# Nanobody designs against a Thermoprotei HPr family phosphocarrier protein

Target, an HPr family phosphocarrier protein from Thermoprotei: MTVEASFKILNRLGLHARPAALFVKTCRKFKSKIVIFKGDRMADAKNILQVLALDVNQGDEIKVVIEGEDEKEAYMEIENLIKKVLPEVDRG

Starting binder, a 119-residue nanobody (VHH): QVQLVESGGGLVQAGGSLRLSCTASGRTSSLDVVAWFRQAPGKEREFLATVFWSSGRTYYMDSVKGRFTISRDKGKNTVYLQMDSLKPEDTAVYYCTALLKDDDSGAYWGQGTQVTVSS

This is the structural model for those sequences.
């Protein structure tokens, strides 16, 4: 079984700079595999270079697929990060 | 560091079936995630399905769910895409792609295999 969700990116810098570092650090807390799809690209959410290479900007939509023992916990924290934390800490 | 070779494409009638294969060589012990994408003429490449290498668990886009089945054989370092109930709109070049564990390079891509579905 896997957990999947799509997110619209709300924070000003998207997944670049400090927001990207925070996103990757958050994903690394979990044992589950976390894969991001954006358009025609795919990346390991725990790898900062791959996340930066996705070029995720404000307003973009990403699909996150999570697979592992703690997949639900990872989903909840990633959802909170994208929907609440990043927009609050990265207002512009 | 890993090479991916797709095969099994060809011409098939609408309603028919094909099975695509993607065989990996090189750093196959590091395979982590394998996925299929396709690119129809004049369109952008789109994600279809993925399999997690270790567990064999899968995820499908709604457009192919129920018609396509992704699977893998670890012993042969091969991923399959079984495509049933094919439609002319499934005509595309199909690409296999993979992520390796602890590899900064991003996704590795095969050269693609053509699938043509005639009405």
């Amino acid at each position: 079984m896997t957990v999947e969700a799509s997110f619209k990116i709300l924070n000003r810098l998207g997944l670049h700079a400090r927001p990207a570092a925070l996103f990757v650090k958050t994903c690394r807390k979990f044992k589950s595999k976390i894969v991001i799809f954006k358009g025609d690209r795919m990346a390991d959410a725990k790898n900062i270079l791959q996340v930066l290479a996705l070029d995720v900007n404000q307003g973009d939509e990403i699909k996150v697929v999570i697979e592992g023992e703690d997949e639900k916990e990872a989903y909840m924290e990633i959802e909170n990060l994208i929907k609440k934390v990043l927009p609050e800490v990265d207002r512009g | 560091q890993v090479q991916l070779v797709e095969s099994g494409g060809g011409l098939v009638q609408a309603g028919g079936s094909l099975r695509l294969s993607c065989t990996a060589s090189g750093r196959t012990s590091s395979l982590d995630v394998v996925a299929w994408f396709r690119q129809a003429p004049g369109k952008e490449r789109e994600f279809l399905a993925t399999v997690f290498w270790s567990s064999g668990r899968t995820y499908y886009m709604d457009s192919v769910k129920g018609r396509f089945t992704i699977s893998r054989d670890k012993g042969k370092n091969t991923v399959y895409l079984q495509m049933d109930s094919l439609k002319p709109e499934d005509t595309a070049v199909y690409y296999c792609t993979a992520l390796l564990k602890d590899d900064d390079s991003g996704a590795y891509w095969g050269q693609g295999t053509q699938v043509t579905v005639s009405s």

The site lies mainly on the target's strands, where Val35, Phe37, Met42 and Val65 offer hydrophobic surface among charged residues such as Glu4, Lys33, Asp44, Lys63 and Glu67. The binder covers it with all three CDRs and some framework, and CDR3 extends to the target's Asn47 and helical Leu49 and Gln50. Numbering is sequential along each chain.

All structures here are predicted, and every statement about binding is computed from them rather than measured. Each design is compared with the parent, the best design up to that point.

## 1. F52W, T58I, Y59H

Together, F52W, T58I and Y59H are predicted to make the binder far inferior to the parent. No reliable pose emerges. In the parent's CDR2, Phe52 lies against the target's Thr2, Lys33, Val35, Val65 and Glu67, while Thr58 only grazes Thr2. Binder Tyr59 rests on the target's Glu4, Lys63 and Val65 and hydrogen-bonds to Lys63. Either ring change could disturb this fit, but their effects cannot be separated.

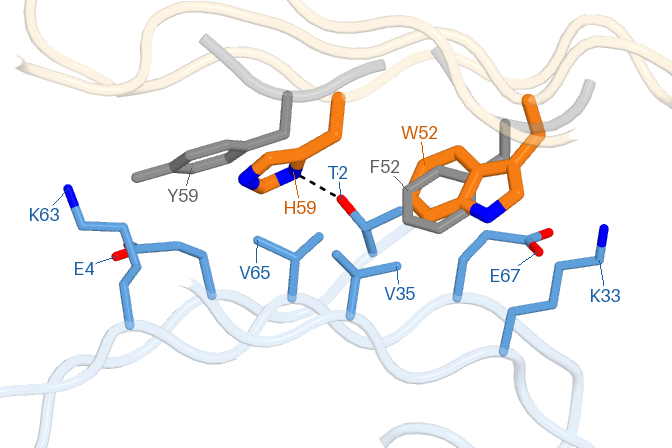
F52W and Y59H beside target Thr2, Glu4, Lys33, Val35, Lys63, Val65 and Glu67, with old side chains gray, new ones orange and target residues blue. Only one of the repeated predictions is pictured each time, with dashes for its possible hydrogen bonds; the text follows the consensus of the predictions, so the two can differ.

## 2. K101E

For the K101E variant, predicted binding improves. Lys101 in CDR3 has no lasting contact with the target, whereas Glu101 forms a salt bridge with target Lys33. The charge reversal probably helps by giving that lysine a complementary partner. This design becomes the parent.

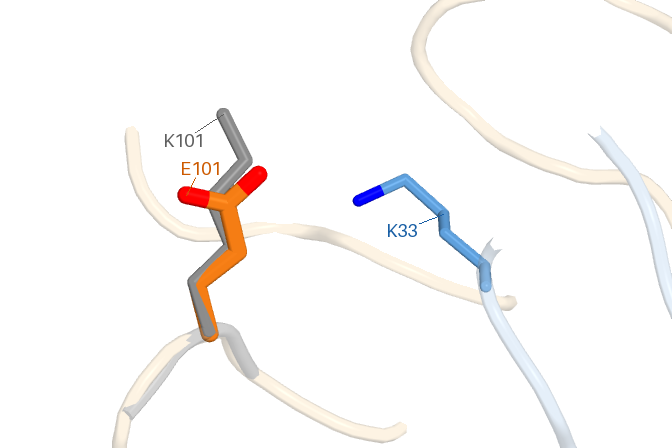
K101E beside target Lys33.

## 3. A107I

When A107I is applied, binding is expected to weaken sharply. Ala107 in CDR3 just brushes target Met42, and the variant cannot be placed with confidence. A bulky, branched side chain may not fit here.

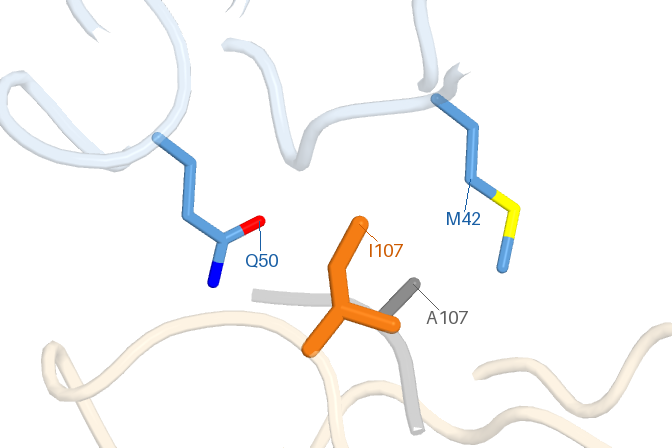
A107I beside target Met42 and Gln50.

## 4. T50A

Against the parent, T50A is computed to be far worse. Thr50 in CDR2 sits against the target's Phe37. Alanine would cover less of that ring, which may explain why no dependable pose is found.

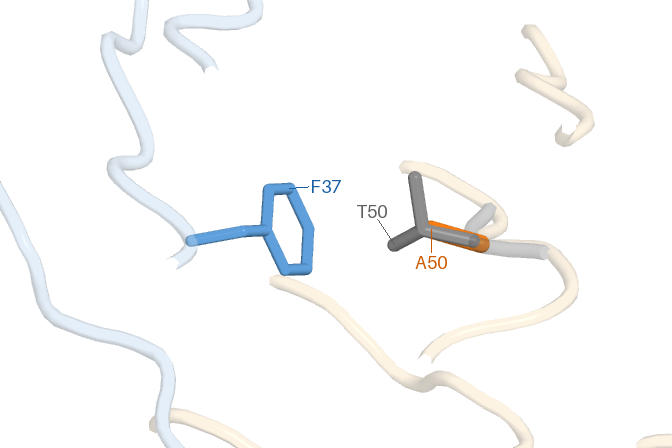
T50A beside target Phe37.

## 5. F52I, S55T, A107V

The variant with F52I, S55T and A107V is modelled as a badly compromised binder. Its pose is uncertain. It removes the ring at binder position 52, adds a methyl to the serine that hydrogen-bonds to target Glu67, and puts a branched residue at binder position 107. Any of these could contribute.

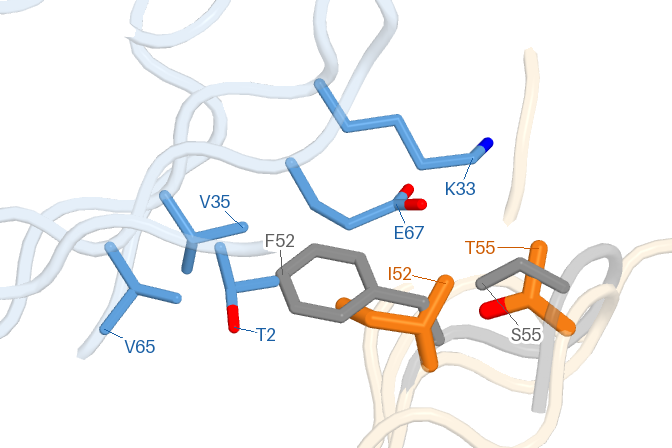
F52I and S55T beside target Thr2, Lys33, Val35, Val65 and Glu67.

## 6. D104S

Where D104S is made, predicted affinity falls steeply. Asp104 in CDR3 hydrogen-bonds to target Asn47 and leans on target Leu49. The shorter, uncharged serine may be unable to do the same, though there is no trustworthy pose to confirm this.

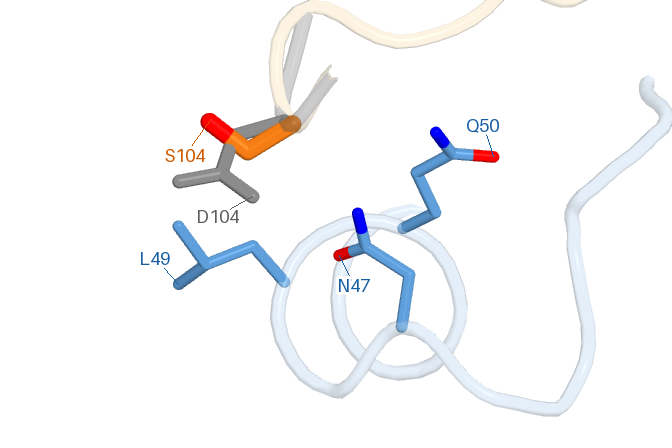
D104S beside target Asn47, Leu49 and Gln50.

## 7. S55N, Y59L, D104E

Combined, S55N, Y59L and D104E are expected to leave the binder far below the parent. No convincing complex forms. The replaced residues hydrogen-bond to the target's Glu67, Lys63 and Asn47 respectively. Leucine cannot make such a bond, and the other two changes lengthen the reach, but none is tested alone.

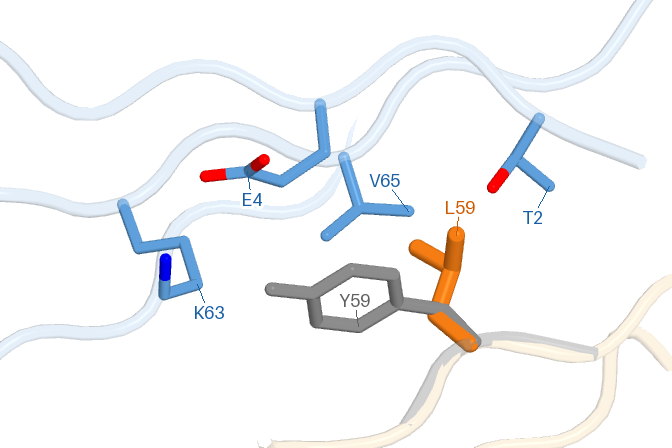
Y59L, with the variant laid onto the parent's pose, beside target Thr2, Glu4, Lys63 and Val65.

## 8. D103S

For D103S, predicted binding deteriorates. Asp103 in CDR3 makes a backbone hydrogen bond to target Gln50. Ser103 keeps it and adds one to target Asn47, and binder Ser105 gains a backbone bond to Gln50. These contacts do not explain the decline.

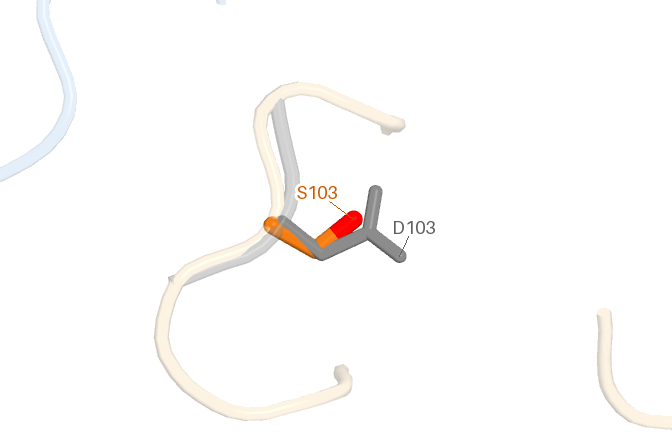
D103S, with no target residue close enough to be drawn.

## 9. L99I

With L99I, modelled binding weakens greatly. Leu99 in CDR3 nestles against the target's Met42, Ala43 and Asp44, and isoleucine touches the same residues. The contacts therefore give no explanation, though branching nearer the backbone may fit less well.

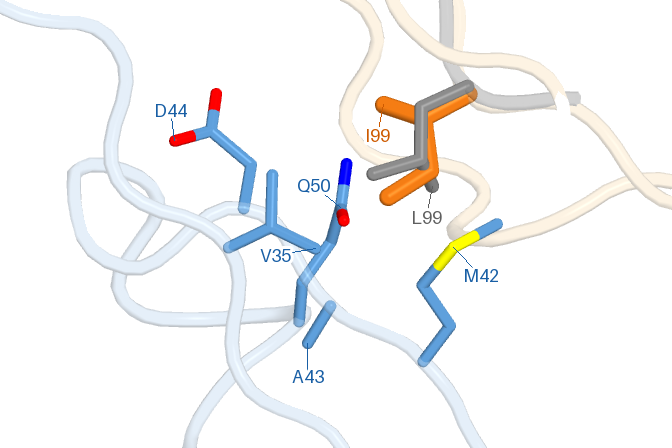
L99I beside target Val35, Met42, Ala43, Asp44 and Gln50.

## 10. L99F

Relative to the parent, L99F is predicted to be much worse. The model settles on no clear pose. Phenylalanine is still hydrophobic, but its broad, flat ring may not suit the space leucine fills beside target Met42.

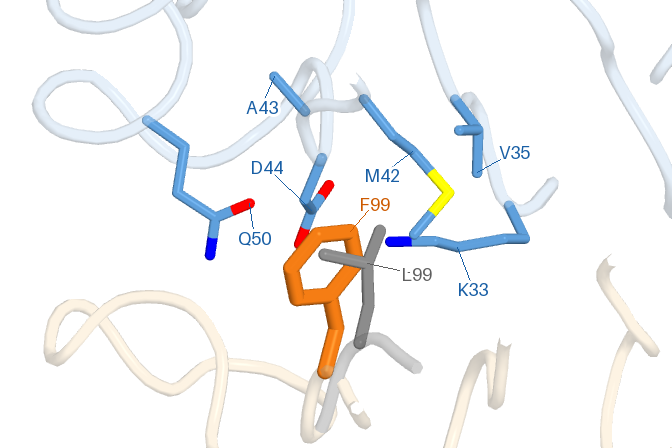
L99F beside target Lys33, Val35, Met42, Ala43, Asp44 and Gln50.

## 11. A107P

Variant A107P is modelled as an improved binder. Proline packs against target Met42, which alanine only skims. Binder Leu99 gains target Val35 and loses Ala43, while binder Ala35 loses Met42. Unlike isoleucine, proline adds a compact surface and restrains the backbone, and either property may help. This design becomes the parent.

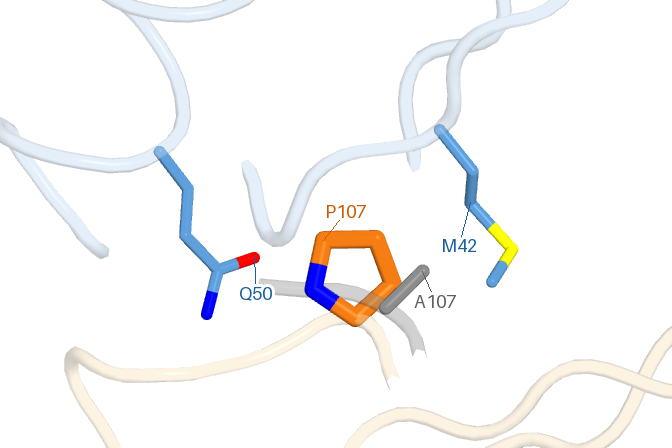
A107P beside target Met42 and Gln50.

## 12. D32S, F52Q, L99I

Where D32S, F52Q and L99I are made together, computed affinity drops heavily. The binder adopts a different pose. In CDR1, position 32 loses its salt bridge to target Lys33 and merely grazes Ala53. Binder Gln52 hydrogen-bonds to the backbone of target Leu52 and meets Asp55, while binder Ile99 moves to the target's Leu49 and Gln50. L99I is already costly alone, so the share of the other two is unknown.

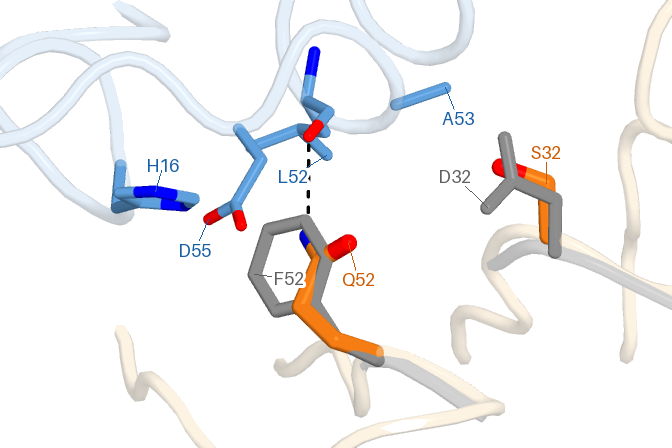
F52Q and D32S, with the parent laid onto the new pose, beside target His16, Leu52, Ala53 and Asp55.

## 13. F52Y

F52Y is predicted to make the binder far inferior to the parent. Adding just a hydroxyl leaves no reliable pose. The ring's seat by target Val35 and Val65 seems to demand phenylalanine's particular shape and nonpolar character, consistent with the earlier designs that replace it.

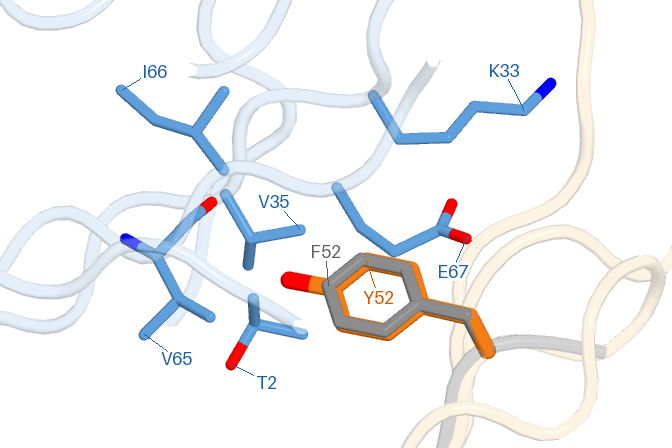
F52Y, with the variant laid onto the parent's pose, beside target Thr2, Lys33, Val35, Val65, Ile66 and Glu67.

## 14. L99M

For the L99M variant, expected binding deteriorates greatly. Methionine keeps leucine's contacts with the target's Val35, Met42 and Asp44 and adds Ala43. The contacts do not account for the loss, but a flexible, unbranched chain may fill the space less snugly.

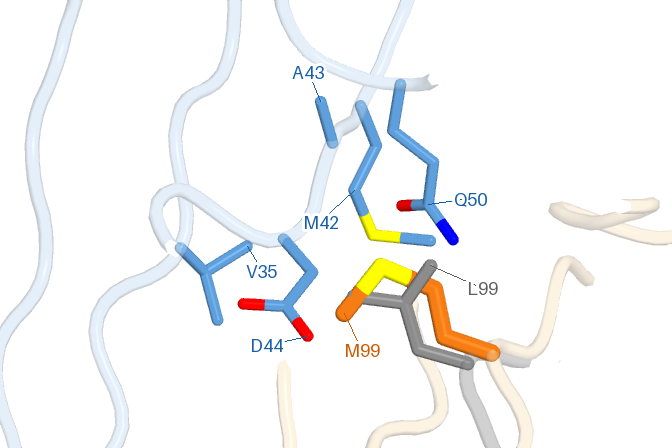
L99M beside target Val35, Met42, Ala43, Asp44 and Gln50.

## 15. L99A

When L99A is applied, predicted binding weakens severely. The complex cannot be modelled with confidence. A lone methyl probably leaves a gap where leucine meets target Val35 and Met42.

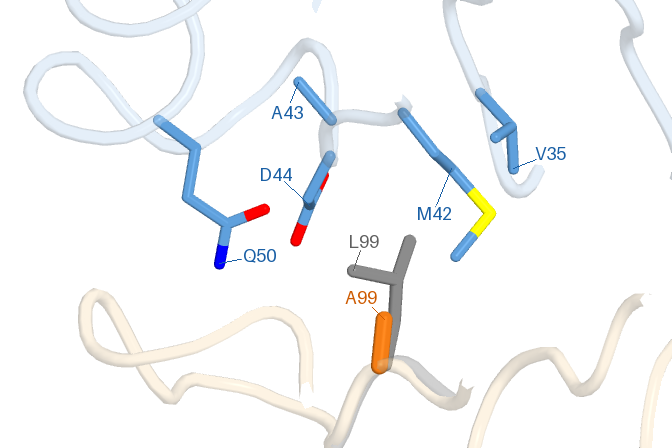
L99A, with the variant laid onto the parent's pose, beside target Val35, Met42, Ala43, Asp44 and Gln50.

## 16. L99Q

Compared with the parent, L99Q is computed to be far worse. The pose changes, and Gln99 lies against the target's Leu49 and Ala53. A polar amide presumably suits the original hydrophobic patch poorly.

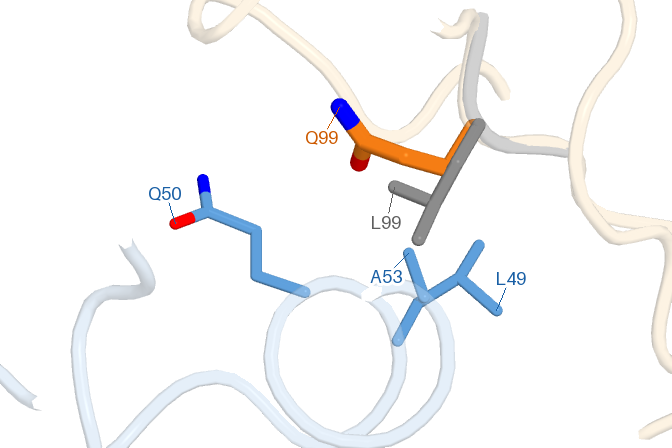
L99Q, with the parent laid onto the new pose, beside target Leu49, Gln50 and Ala53.

## 17. Y59W

Variant Y59W is modelled as a severely compromised binder. Tryptophan still covers the target's Glu4 and Val65 but loses both the packing and the hydrogen bond with Lys63. That link probably matters, and the histidine and leucine tried earlier also lack tyrosine's hydroxyl.

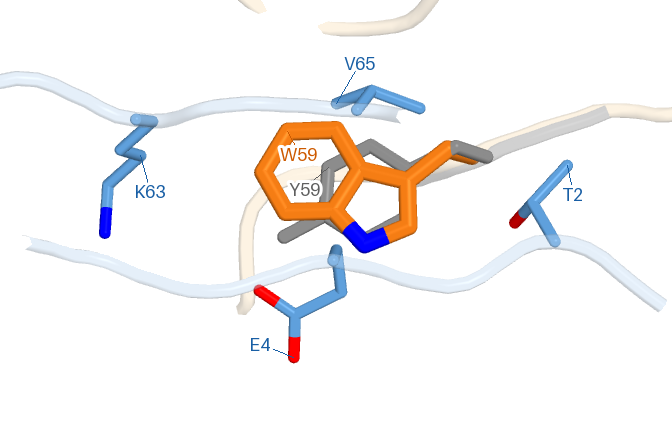
Y59W beside target Thr2, Glu4, Lys63 and Val65.

## 18. D32I, R57E, G106A

Where D32I, R57E and G106A are made together, predicted affinity climbs. Ile32 still packs against target Lys33, giving up the salt bridge but removing a like charge near target Asp44. Glu57 in CDR2 keeps the hydrogen bond to target Met1's backbone and the packing with Met1 and Glu67, but loses arginine's salt bridges to Glu67 and Glu71. In CDR3, Ala106 loses glycine's faint touch on target Gln50.

Elsewhere, binder Val33 and Ala35 gain contact with target Met42, and binder Leu99 regains target Ala43. Closer packing and less repulsion near Asp44 may outweigh the lost salt bridges, though no single substitution can be credited. This design becomes the parent.

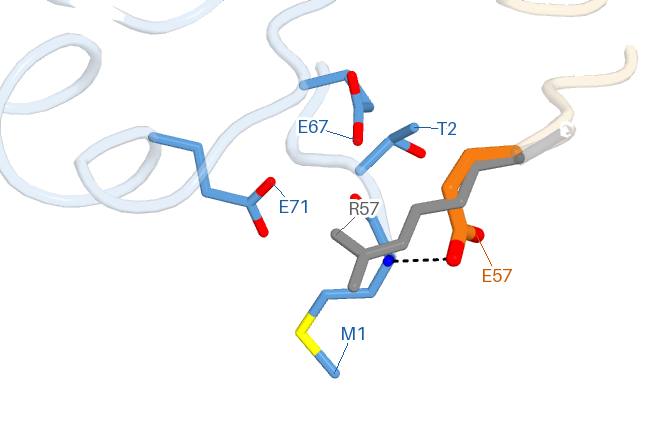
R57E beside target Met1, Thr2, Glu67 and Glu71.

## 19. E101W

E101W is expected to make the binder inferior to the parent. The salt bridge with target Lys33 disappears, tryptophan only brushes target Asp44, and binder Val33 loses target Met42. As in design 2, a negative charge appears to be what helps here.

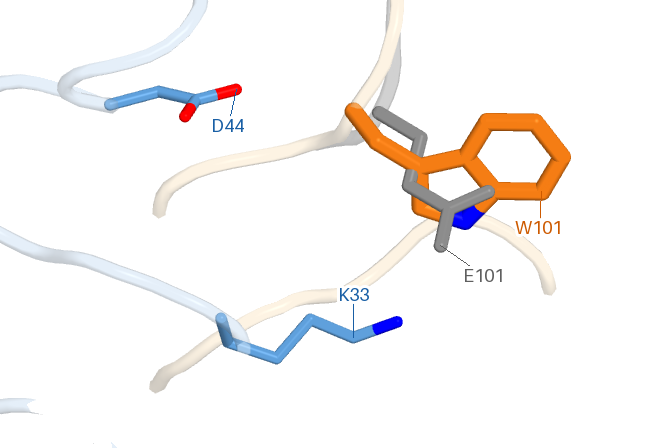
E101W beside target Lys33 and Asp44.

## What the predictions favor

The best overall is design 18, carrying D32I, R57E, K101E, G106A and A107P. Its modelled interface is confident, and its predicted binding is far better than the starting binder's.

Final binder: QVQLVESGGGLVQAGGSLRLSCTASGRTSSLIVVAWFRQAPGKEREFLATVFWSSGETYYMDSVKGRFTISRDKGKNTVYLQMDSLKPEDTAVYYCTALLEDDDSAPYWGQGTQVTVSS

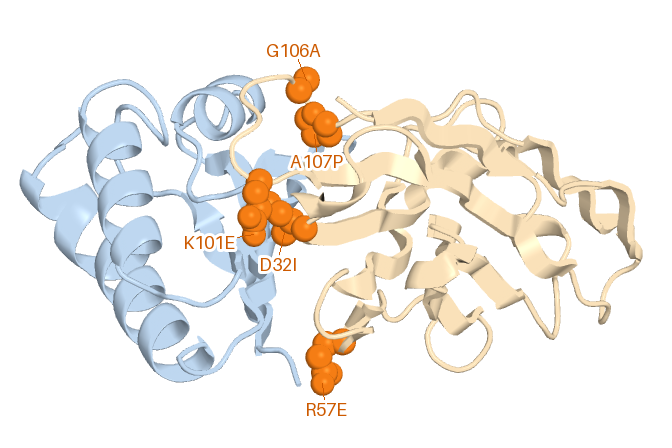
The final complex, with the target pale blue, the binder pale orange and side chains that differ from the start as orange spheres.

The predictions favor closely fitted packing on the target's strands. Binder Leu99 covers target Val35 and Met42, and every replacement tried does far worse, even those that keep its contacts. Binder position 107 favors proline against Met42 over alanine or isoleucine. Binder Phe52 is best left as it is by target Val35 and Val65, and binder Thr50 should stay against target Phe37, which the framework's Phe37 and Phe47 also cover.

Around this core, the models favor binder Glu101 paired with target Lys33, Tyr59 bonded to target Lys63, and Asp104 bonded to target Asn47. Binder Asp103 is preferred to serine for unclear reasons. Binder Ile32, Glu57 and Ala106 are supported only as a set.

The changes to avoid are reshaping binder residues 52, 59 and 99, shrinking 50 and 104, and removing the negative charge at 101. Chemical similarity is no safeguard, since even L99I and F52Y bring large predicted losses.